# Mutating an antibody Fv against Aeromonas 5-hydroxyisourate hydrolase

The target, 5-hydroxyisourate hydrolase from Aeromonas: MTVLTTATLLLAAGVANAADKTDASLLATDPYQLSSHVLDTSMGKGASSVEVKLFKAADDKSETWTLVDTQKTDSNGRIKTFLPREKGNAADKLGKYKLTFATGAYYQAQKKETFYPNVSVEFSISDNTHYHVPITLTQYGYSTYRGN

The starting Fv, numbered sequentially along each chain: VH: DVQLQESGPSLVKPSQTLSLTCSVTGDPMPLGKWSWIRKFPGNRLEYMGYVNDKGKTNYNPSLKSRISITRDTSKNQYYLDLNSVTTEDTATYYCANRPTDYWGQGTLVTVSA VL: DIVLTQSPATLSVTPGNSVSLSCRASQSIEYYLHWYQQKSHESPRLLIKYIEYLQSGIPSRFSGSGSGTDFTLSINSVETEDFGMYFCQQTDSNPWTFGGGTKLEIK

Co-folded model of the target and the binder:
């Protein structure tokens, strides 16, 4: 096998579509498939200690959500450890997901009002590549986009 | 936050079944693999097995047919049953998730006549 | 079963110095090697997943390296809170196994 260093080069060189990567190669460079970031734009910094819940739908048409994980943002406003890659679980992670950000509690802890008790972002995971789902946040507005 | 806590008897007689419960609190029981691990006197850790969100199990072969790991999502609990225990089963038992990223506090179970 | 041999069994160190803990597998386990810390009267805590991936909340003085069969956990500038047991674990093959541990203690 092309060793860890070569696998890293293949990932970097490989534009290679995600279909050419093995689980072992992805585990070596990207052990978690989903990350998020909460940027508090009113303060120009990451929003620390925001609780974020990840849900998965039973299928693409389901409106029933099952909790997958709950984490809090770090001191930089990030969560890097959603959807751990495991040997052989790539197909199990495909589907429709929702992140729910506890924005109300975040502002309440600062004794500030907000229009948003929570913010939820729905998205789909359709391959084994990395997904980054951030939000930007003020007391009275938010935005999201697919990050890289 | 998701918190894990083991509960069950601290003393079990040889030949009986050891039954433990892992309670998940703080949030509903997340999807994933739910594990039991034990630590013997002398600091040796043994991975016992898991049950996943579809009810599928994977057991340490050394425990063969003595072990059963099950779950009840309506109660936010999962369970360990270990049949026909001997004094060799004396250990601190932990439940864990993802499957070993987050651990309960552990519960000491002594098998003694 | 894959045997993980940790050495040394006990490592005495003065706070502020750096240490390295060894884990050797009886066969290749590729990248499926993880490190845990267990302090007295506490549950194990995952430090590092997949050789080198530091978990959230773990100080950056911890790092992991290695490949195949030989793995190392390094602690730069040991602090008093770092004393305790350290275990490696493999998840390449069933049954998943742990090493016998290294006790890190104050010199």
């Amino acid at each position: 096998m092309t060793v860890l260093t070569t696998a890293t080069l293949l990932l970097a060189a490989g534009v290679a579509n995600a279909a050419d990567k093995t689980d072992a190669s992805l585990l070596a460079t990207d052990p978690y498939q989903l990350s998020s970031h909460v940027l508090d734009t009113s303060m120009g910094k990451g929003a620390s200690s925001v609780e974020v819940k990840l849900f998965k739908a039973a299928d693409d048409k389901s409106e029933t959500w099952t909790l997958v994980d709950t984490q809090k943002t770090d001191s930089n406003g990030r969560i890097k450890t959603f959807l751990p890659r495991e040997k052989g679980n790539a197909a199990d992670k495909l589907g429709k997901y929702k992140l729910t950000f506890a924005t109300g509690a975040y502002y309440q802890a600062q004794k500030k009002e907000t229009f948003y008790p929570n913010v939820s972002v729905e998205f789909s995971i359709s391959d084994n590549t990395h997904y980054h789902v951030p939000i930007t946040l003020t007391q009275y507005g938010y935005s999201t986009y697919r990050g890289n | 936050d998701v918190q894990l806590q083991e509960s069950g008897p601290s003393l079990v007689k040889p030949s009986q079944t050891l039954s433990l419960t892992c309670s998940v609190t703080g949030d509903p029981m997340p999807l994933g693999k739910w594990s039991w691990i034990r630590k013997f006197p002398g600091n040796r850790l043994e991975y016992m097995g898991y049950v996943n969100d579809k009810g599928k199990t994977n057991y340490n072969p050394s425990l063969k047919s003595r072990i059963s790991i099950t779950r009840d999502t309506s109660k936010n609990q999962y369970y360990l049953d270990l049949n026909s225990v001997t004094t060799e089963d004396t250990a601190t038992y932990y439940c864990a998730n993802r499957p070993t990223d987050y651990w309960g506090q552990g519960t000491l179970v002594t098998v003694s006549a | 079963d894959i045997v993980l041999t940790q050495s040394p069994a006990t490592l005495s160190v003065t706070p502020g110095n750096s240490v390295s803990l060894s884990c050797r597998a009886s066969q290749s386990i590729e990248y499926y090697l993880h490190w845990y810390q267990q302090k007295s009267h506490e549950s194990p805590r995952l430090l590092i997943k997949y050789i080198e991936y530091l978990q959230s909340g773990i100080p950056s003085r911890f790092s992991g390296s290695g490949s195949g069969t030989d793995f190392t956990l390094s602690i730069n500038s040991v602090e008093t809170e770092d004393f305790g047991m350290y275990f490696c674990q493999q998840t390449d093959s069933n049954p998943w196994t742990f090493g016998g541990g290294t006790k890190l203690e104050i010199k």

All structures and effects on binding described here were computed by a prediction model, not measured at the bench.

## Round 1: light Y32→R

Light Y32, in CDR-L1, lay against target L27 and K87. With arginine there, predicted binding was much weaker, so the starting Fv remained the working design. The model could not place the variant reliably. Arginine probably suited neither neighbor, bringing charge to a leucine and repulsion to a lysine.

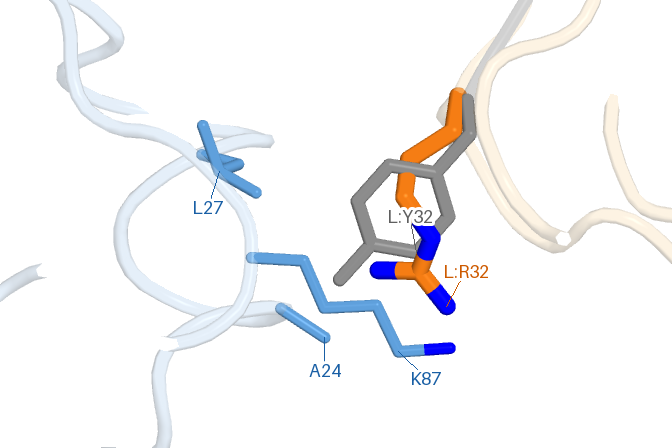
Light Y32→R laid onto the earlier pose near target A24, L27 and K87, with the old side chain gray, the new one orange and target residues blue. These views use one predicted model apiece and draw its polar contacts as dashes; the discussion ignores those that don't recur across predictions.

## Round 2: light Y53→E

In CDR-L2, light Y53 rested on target P31. The glutamate variant was less likely to bind, by the model, and was dropped. Its pose was uncertain, but aromatic rings stack well on proline, and a carboxylate is presumably a poor substitute.

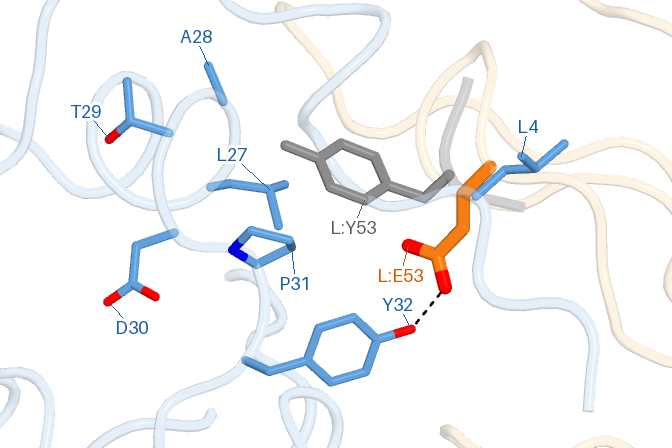
Light Y53→E beside target residues L27 to Y32.

## Round 3: heavy Y102→S and light Y53→I

Heavy Y102, in CDR-H3, only grazed target Q71, while light Y53 covered target P31. Changing both made predicted binding much weaker, and neither change was kept. No dependable pose emerged. Together with round 2, this suggested that light 53 prefers a ring, although the heavy mutation could also have been responsible.

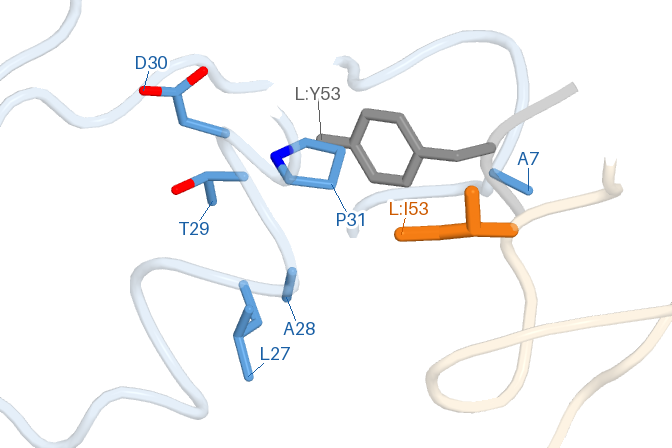
Light Y53→I beside target residues L27 to P31.

## Round 4: heavy D27→G

Heavy D27, in CDR-H1, formed a salt bridge with target K53 and touched target L67. Predicted binding was weaker with glycine, so the aspartate stayed. The docking became uncertain, plausibly because glycine removed the charge pair and loosened the loop.

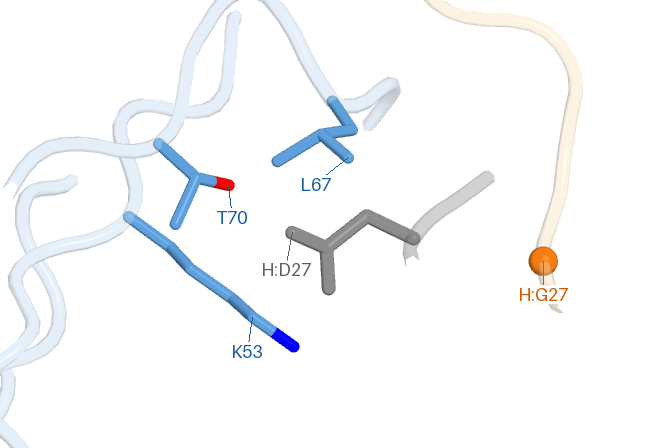
Heavy D27→G near target K53, L67 and T70.

## Round 5: heavy L31→P

Heavy L31, also in CDR-H1, nestled against target K56, T66 and V68, and its backbone hydrogen-bonded to that of target L67. By the model, the proline variant was far less likely to bind, and it was discarded. It had no trustworthy pose. Proline lacks an amide hydrogen and restricts the backbone, which may have spoiled the fit along this target strand.

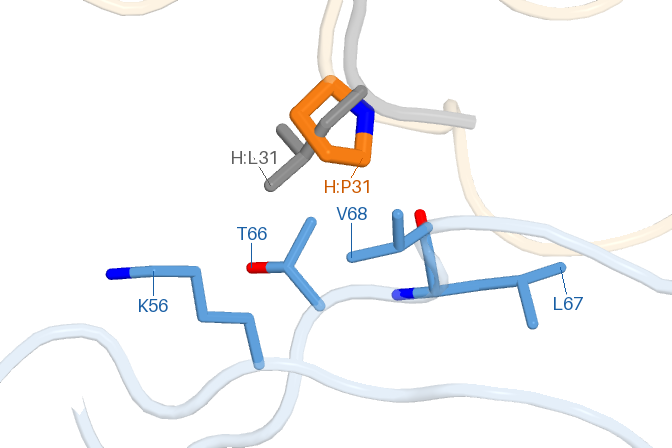
Heavy L31→P near target K56, T66, L67 and V68.

## Round 6: light Q55→F and light N94→S

Light Q55, in CDR-L2, hydrogen-bonded to target Y32, whereas light N94, in CDR-L3, had no consistent target contact. Predicted binding came out stronger, and the double mutant became the working design.

Neither new residue steadily touched the target. Elsewhere, light Y31 gained contact with target P31, and light D92 lost a backbone hydrogen bond to target K87. These changes did not clearly explain the gain, and neither mutation could be credited alone.

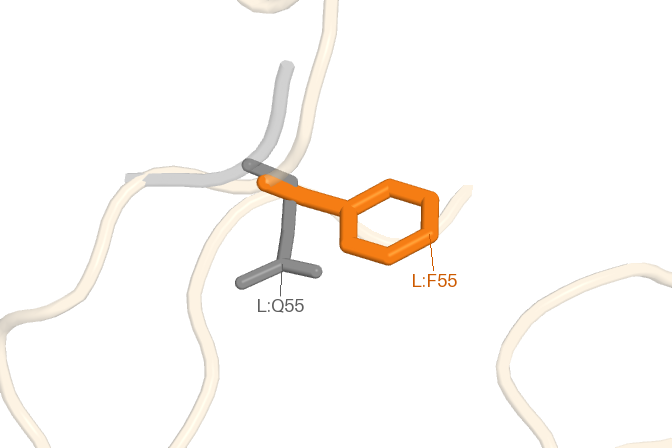
Light Q55→F, with the old binder laid onto the new pose and no target residue close enough to draw.

## Round 7: light Y32→F and light D92→S

Both residues met target K87, light Y32 by leaning on it and light D92, in CDR-L3, through a salt bridge. Predicted binding was about the same, and the working design did not change.

Light F32 touched target L27 and K87, light S92 hydrogen-bonded to that lysine, and light E30 formed a new salt bridge with it. The retained ring and the replacement charge pair probably made up for what was removed.

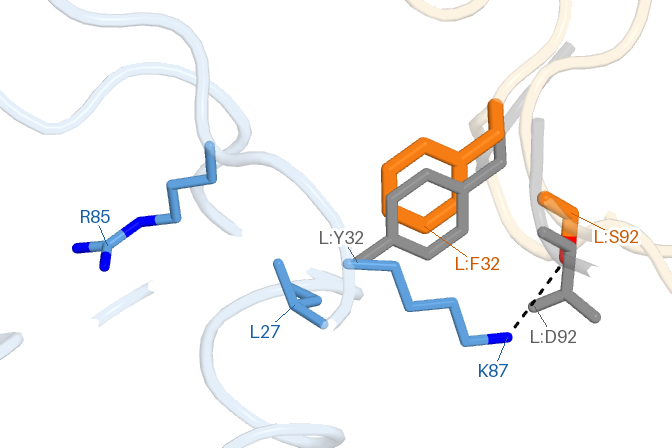
Light Y32→F and D92→S near target L27, R85 and K87.

## Round 8: heavy P99→F and light D92→S

Heavy P99, in CDR-H3, just brushed target E86, and light D92 paired with target K87. This combination was far less likely to bind, by the model, and was set aside. No reliable pose was found. Since light S92 had been tolerated in round 7, the bulky phenylalanine in a short loop was the likelier cause, though it was never tested alone.

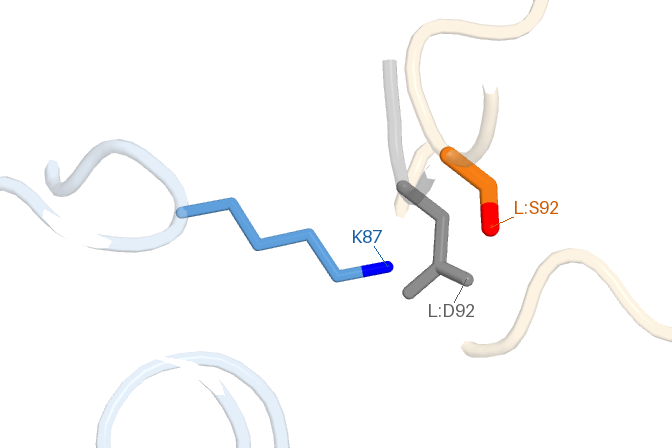
Light D92→S beside target K87.

## Round 9: heavy K33→Y and light Y50→L

Heavy K33, in CDR-H1, made a salt bridge with target E86. Light Y50, in CDR-L2, sat against target P31, Y32 and P84 and hydrogen-bonded to the backbone of target R85. Replacing both left predicted binding much weaker, so both originals stayed.

The model could not settle on a pose. Tyrosine lacks lysine's charge, and leucine has neither a ring nor a hydroxyl, so either loss could have mattered.

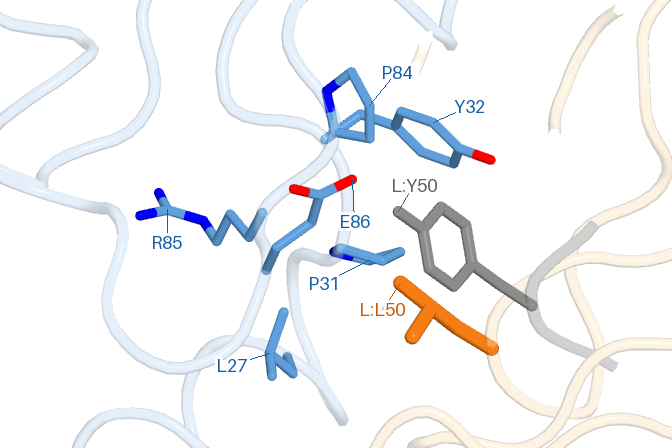
Light Y50→L among target L27, P31, Y32, P84, R85 and E86.

## Round 10: heavy P30→I

In the working design, heavy P30 of CDR-H1 touched target T66 and L67. Isoleucine gave stronger predicted binding and was carried forward.

Heavy I30 contacted only target T66, so the contacts did not account for the improvement. Removing proline's backbone constraint may have helped the loop lie along the strand.

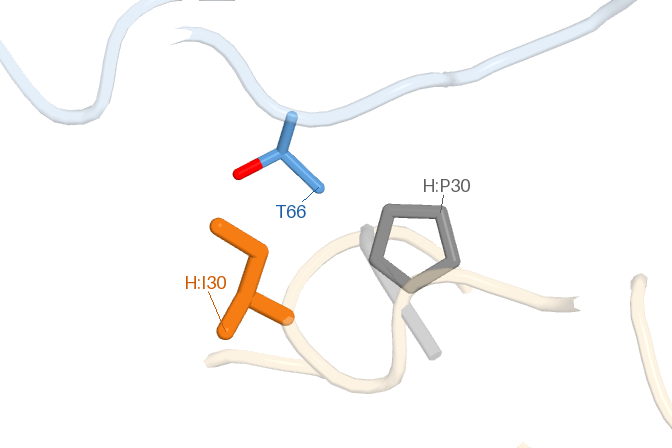
Heavy P30→I beside target T66, with the old binder laid onto the new pose.

## Round 11: heavy G32→L and light Y31→F

Heavy G32, in CDR-H1, made no lasting target contact, and light Y31, in CDR-L1, lay on target P31. The model rated the pair more likely to bind, and both joined the working design.

Light F31 touched target A28 as well as P31, a nonpolar patch suited to phenylalanine. Heavy L32 had no steady contact itself, but heavy I30 now reached target K56 and V68, and heavy L31 reached target D92. The leucine may have reshaped CDR-H1, but the two effects were not separated.

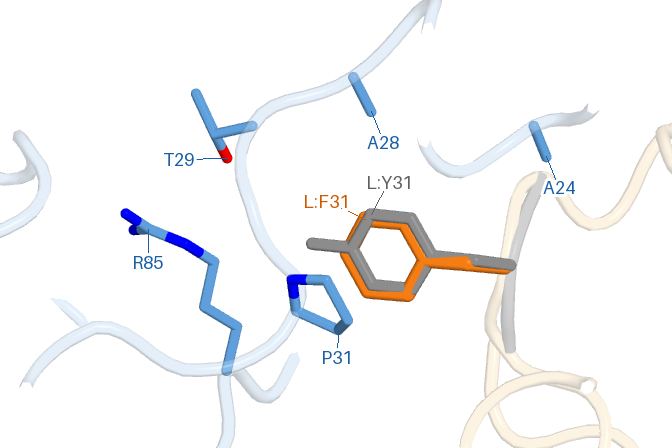
Light Y31→F near target A24, A28, T29, P31 and R85, with the old binder laid onto the new pose.

## Round 12: light Y32→Q and light E52→T

Light Y32 rested against target K87, while light E52, in CDR-L2, had no regular target partner. Predicted binding was much weaker for this pair, which was not kept.

Light Q32 only skimmed target L27, and light T52 found no steady partner. The pose moved, bringing light K49 against target Y32 and taking heavy L31 off target K56 and D92. Losing the ring beside the lysine was a plausible cause, though light T52 may have contributed.

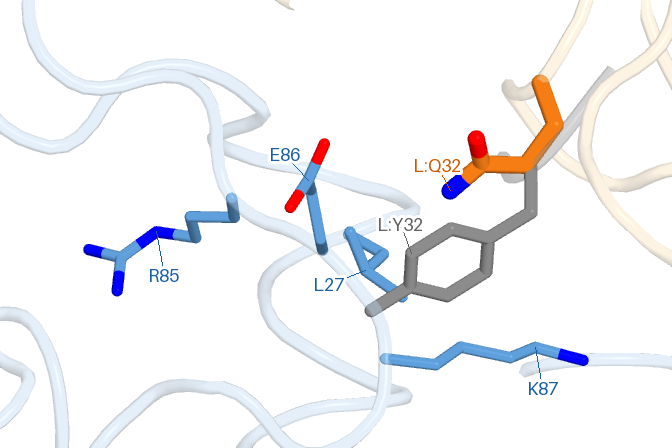
Light Y32→Q near target L27, R85, E86 and K87.

## Round 13: heavy M29→I and heavy L31→S

Within CDR-H1, heavy M29 touched target L67, and heavy L31 touched target K56, V68 and D92. The variant was less likely to bind, by the model, and the working design stood.

Neither new residue held a contact, the binder shifted, and heavy I30 lost target K56 and V68. Serine was probably too small and polar to replace leucine, and branched isoleucine may have lacked methionine's reach.

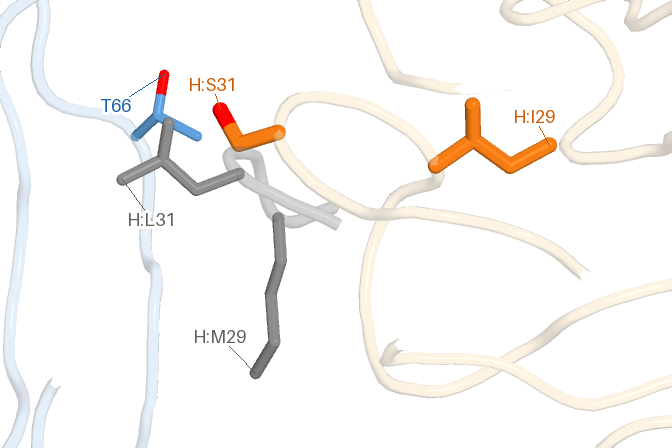
Heavy L31→S and M29→I near target T66, with the old binder laid onto the new pose.

## Round 14: light Y32→V and light E52→T

Again light Y32 started against target K87, with light E52 lacking a steady contact. The result was much weaker predicted binding, and both mutations were dropped.

Light V32 and T52 merely grazed target L27 and A28, respectively. In the shifted pose, heavy D27 paired with target K53, heavy M29 moved from target L67 to D69, and heavy R98 hydrogen-bonded to the backbone of target T81. However, light F31 lost target P31, and light Y50 lost target Y32. A nonpolar side chain alone seemed insufficient at light 32, although light T52 again clouded the comparison.

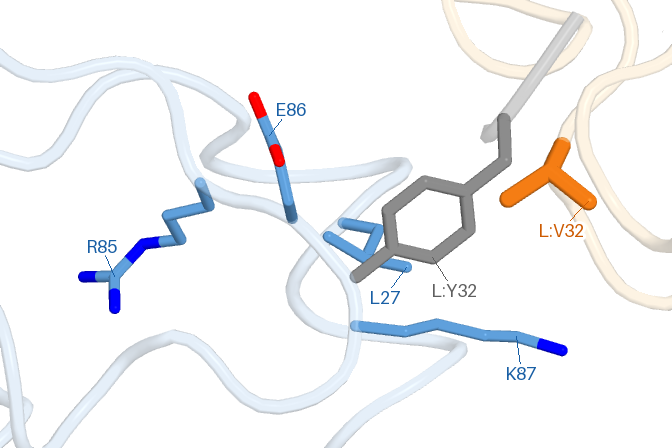
Light Y32→V near target L27, R85, E86 and K87.

## Round 15: heavy L31→P and light F31→Y

Heavy L31 lay against target K56, V68 and D92, and light F31 against target A28 and P31. With proline and the original tyrosine in these places, the model found binding far less likely, and the working design was retained.

Light Y31 kept both contacts, added target T29 and hydrogen-bonded to the backbone of target A28. Heavy P31 held no steady contact. As the pose shifted, heavy M29 gained target V68 and D69, heavy I30 lost target K56 and V68, and heavy K54 came near the like-charged target K56. Given round 5, proline was the main suspect.

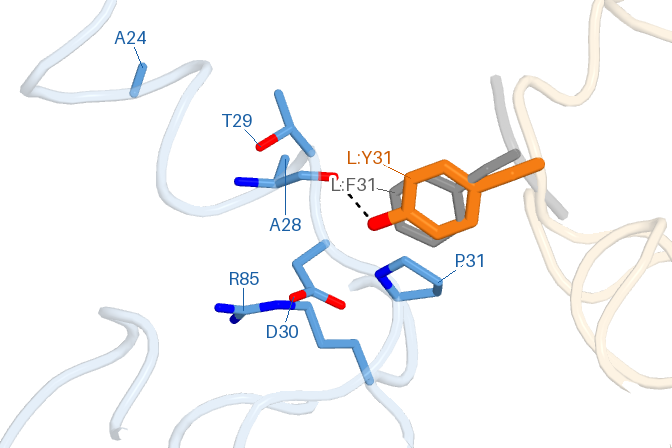
Light F31→Y near target A24, A28, T29, D30, P31 and R85.

## The resulting design

The best design was the one from round 11, carrying heavy P30→I and G32→L with light Y31→F, Q55→F and N94→S. Its predicted binding was much stronger than the starting Fv's, and its interface was modelled with confidence.

Its sequence: VH: DVQLQESGPSLVKPSQTLSLTCSVTGDPMILLKWSWIRKFPGNRLEYMGYVNDKGKTNYNPSLKSRISITRDTSKNQYYLDLNSVTTEDTATYYCANRPTDYWGQGTLVTVSA VL: DIVLTQSPATLSVTPGNSVSLSCRASQSIEFYLHWYQQKSHESPRLLIKYIEYLFSGIPSRFSGSGSGTDFTLSINSVETEDFGMYFCQQTDSSPWTFGGGTKLEIK

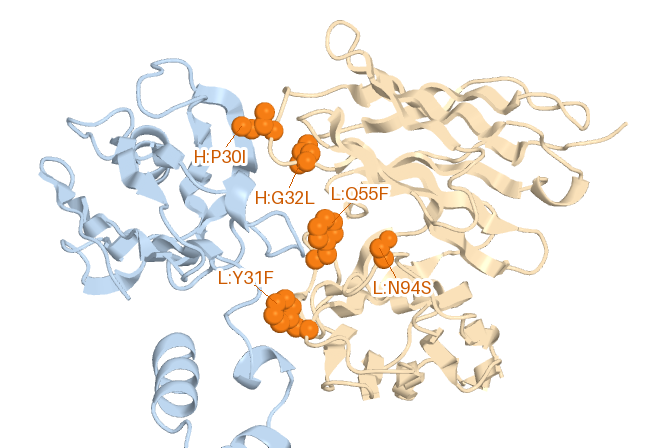
The final complex, with the target pale blue, the binder pale orange and side chains that differ from the start as orange spheres.

## What this target wants from a binder

The predictions favored nonpolar side chains at heavy 29 to 31. These lay on the strand surface formed by target K56 and T66 to V68, with heavy I30 pairing its backbone with target L67. Isoleucine did better than proline at heavy 30, and leucine was best kept at heavy 31.

On the light chain, the model favored aromatic rings against the target's loops. Light F31, Y50 and Y53 gathered around target P31, with light Y50 also hydrogen-bonding to the backbone of target R85. Light 32 accepted tyrosine or, alongside light D92→S, phenylalanine against target K87.

Complementary charges completed the modelled interface: heavy K33 with target E86, heavy R98 with target D69, and light D92 with target K87. The last looked replaceable when light E30 stepped in, while heavy R98 was never varied.

The clearest things to avoid, by these predictions, were proline at heavy 31, glycine at heavy 27, arginine at light 32 and glutamate at light 53. Other nonaromatic residues at light 32, 50 and 53 also fared poorly, though only in paired mutations.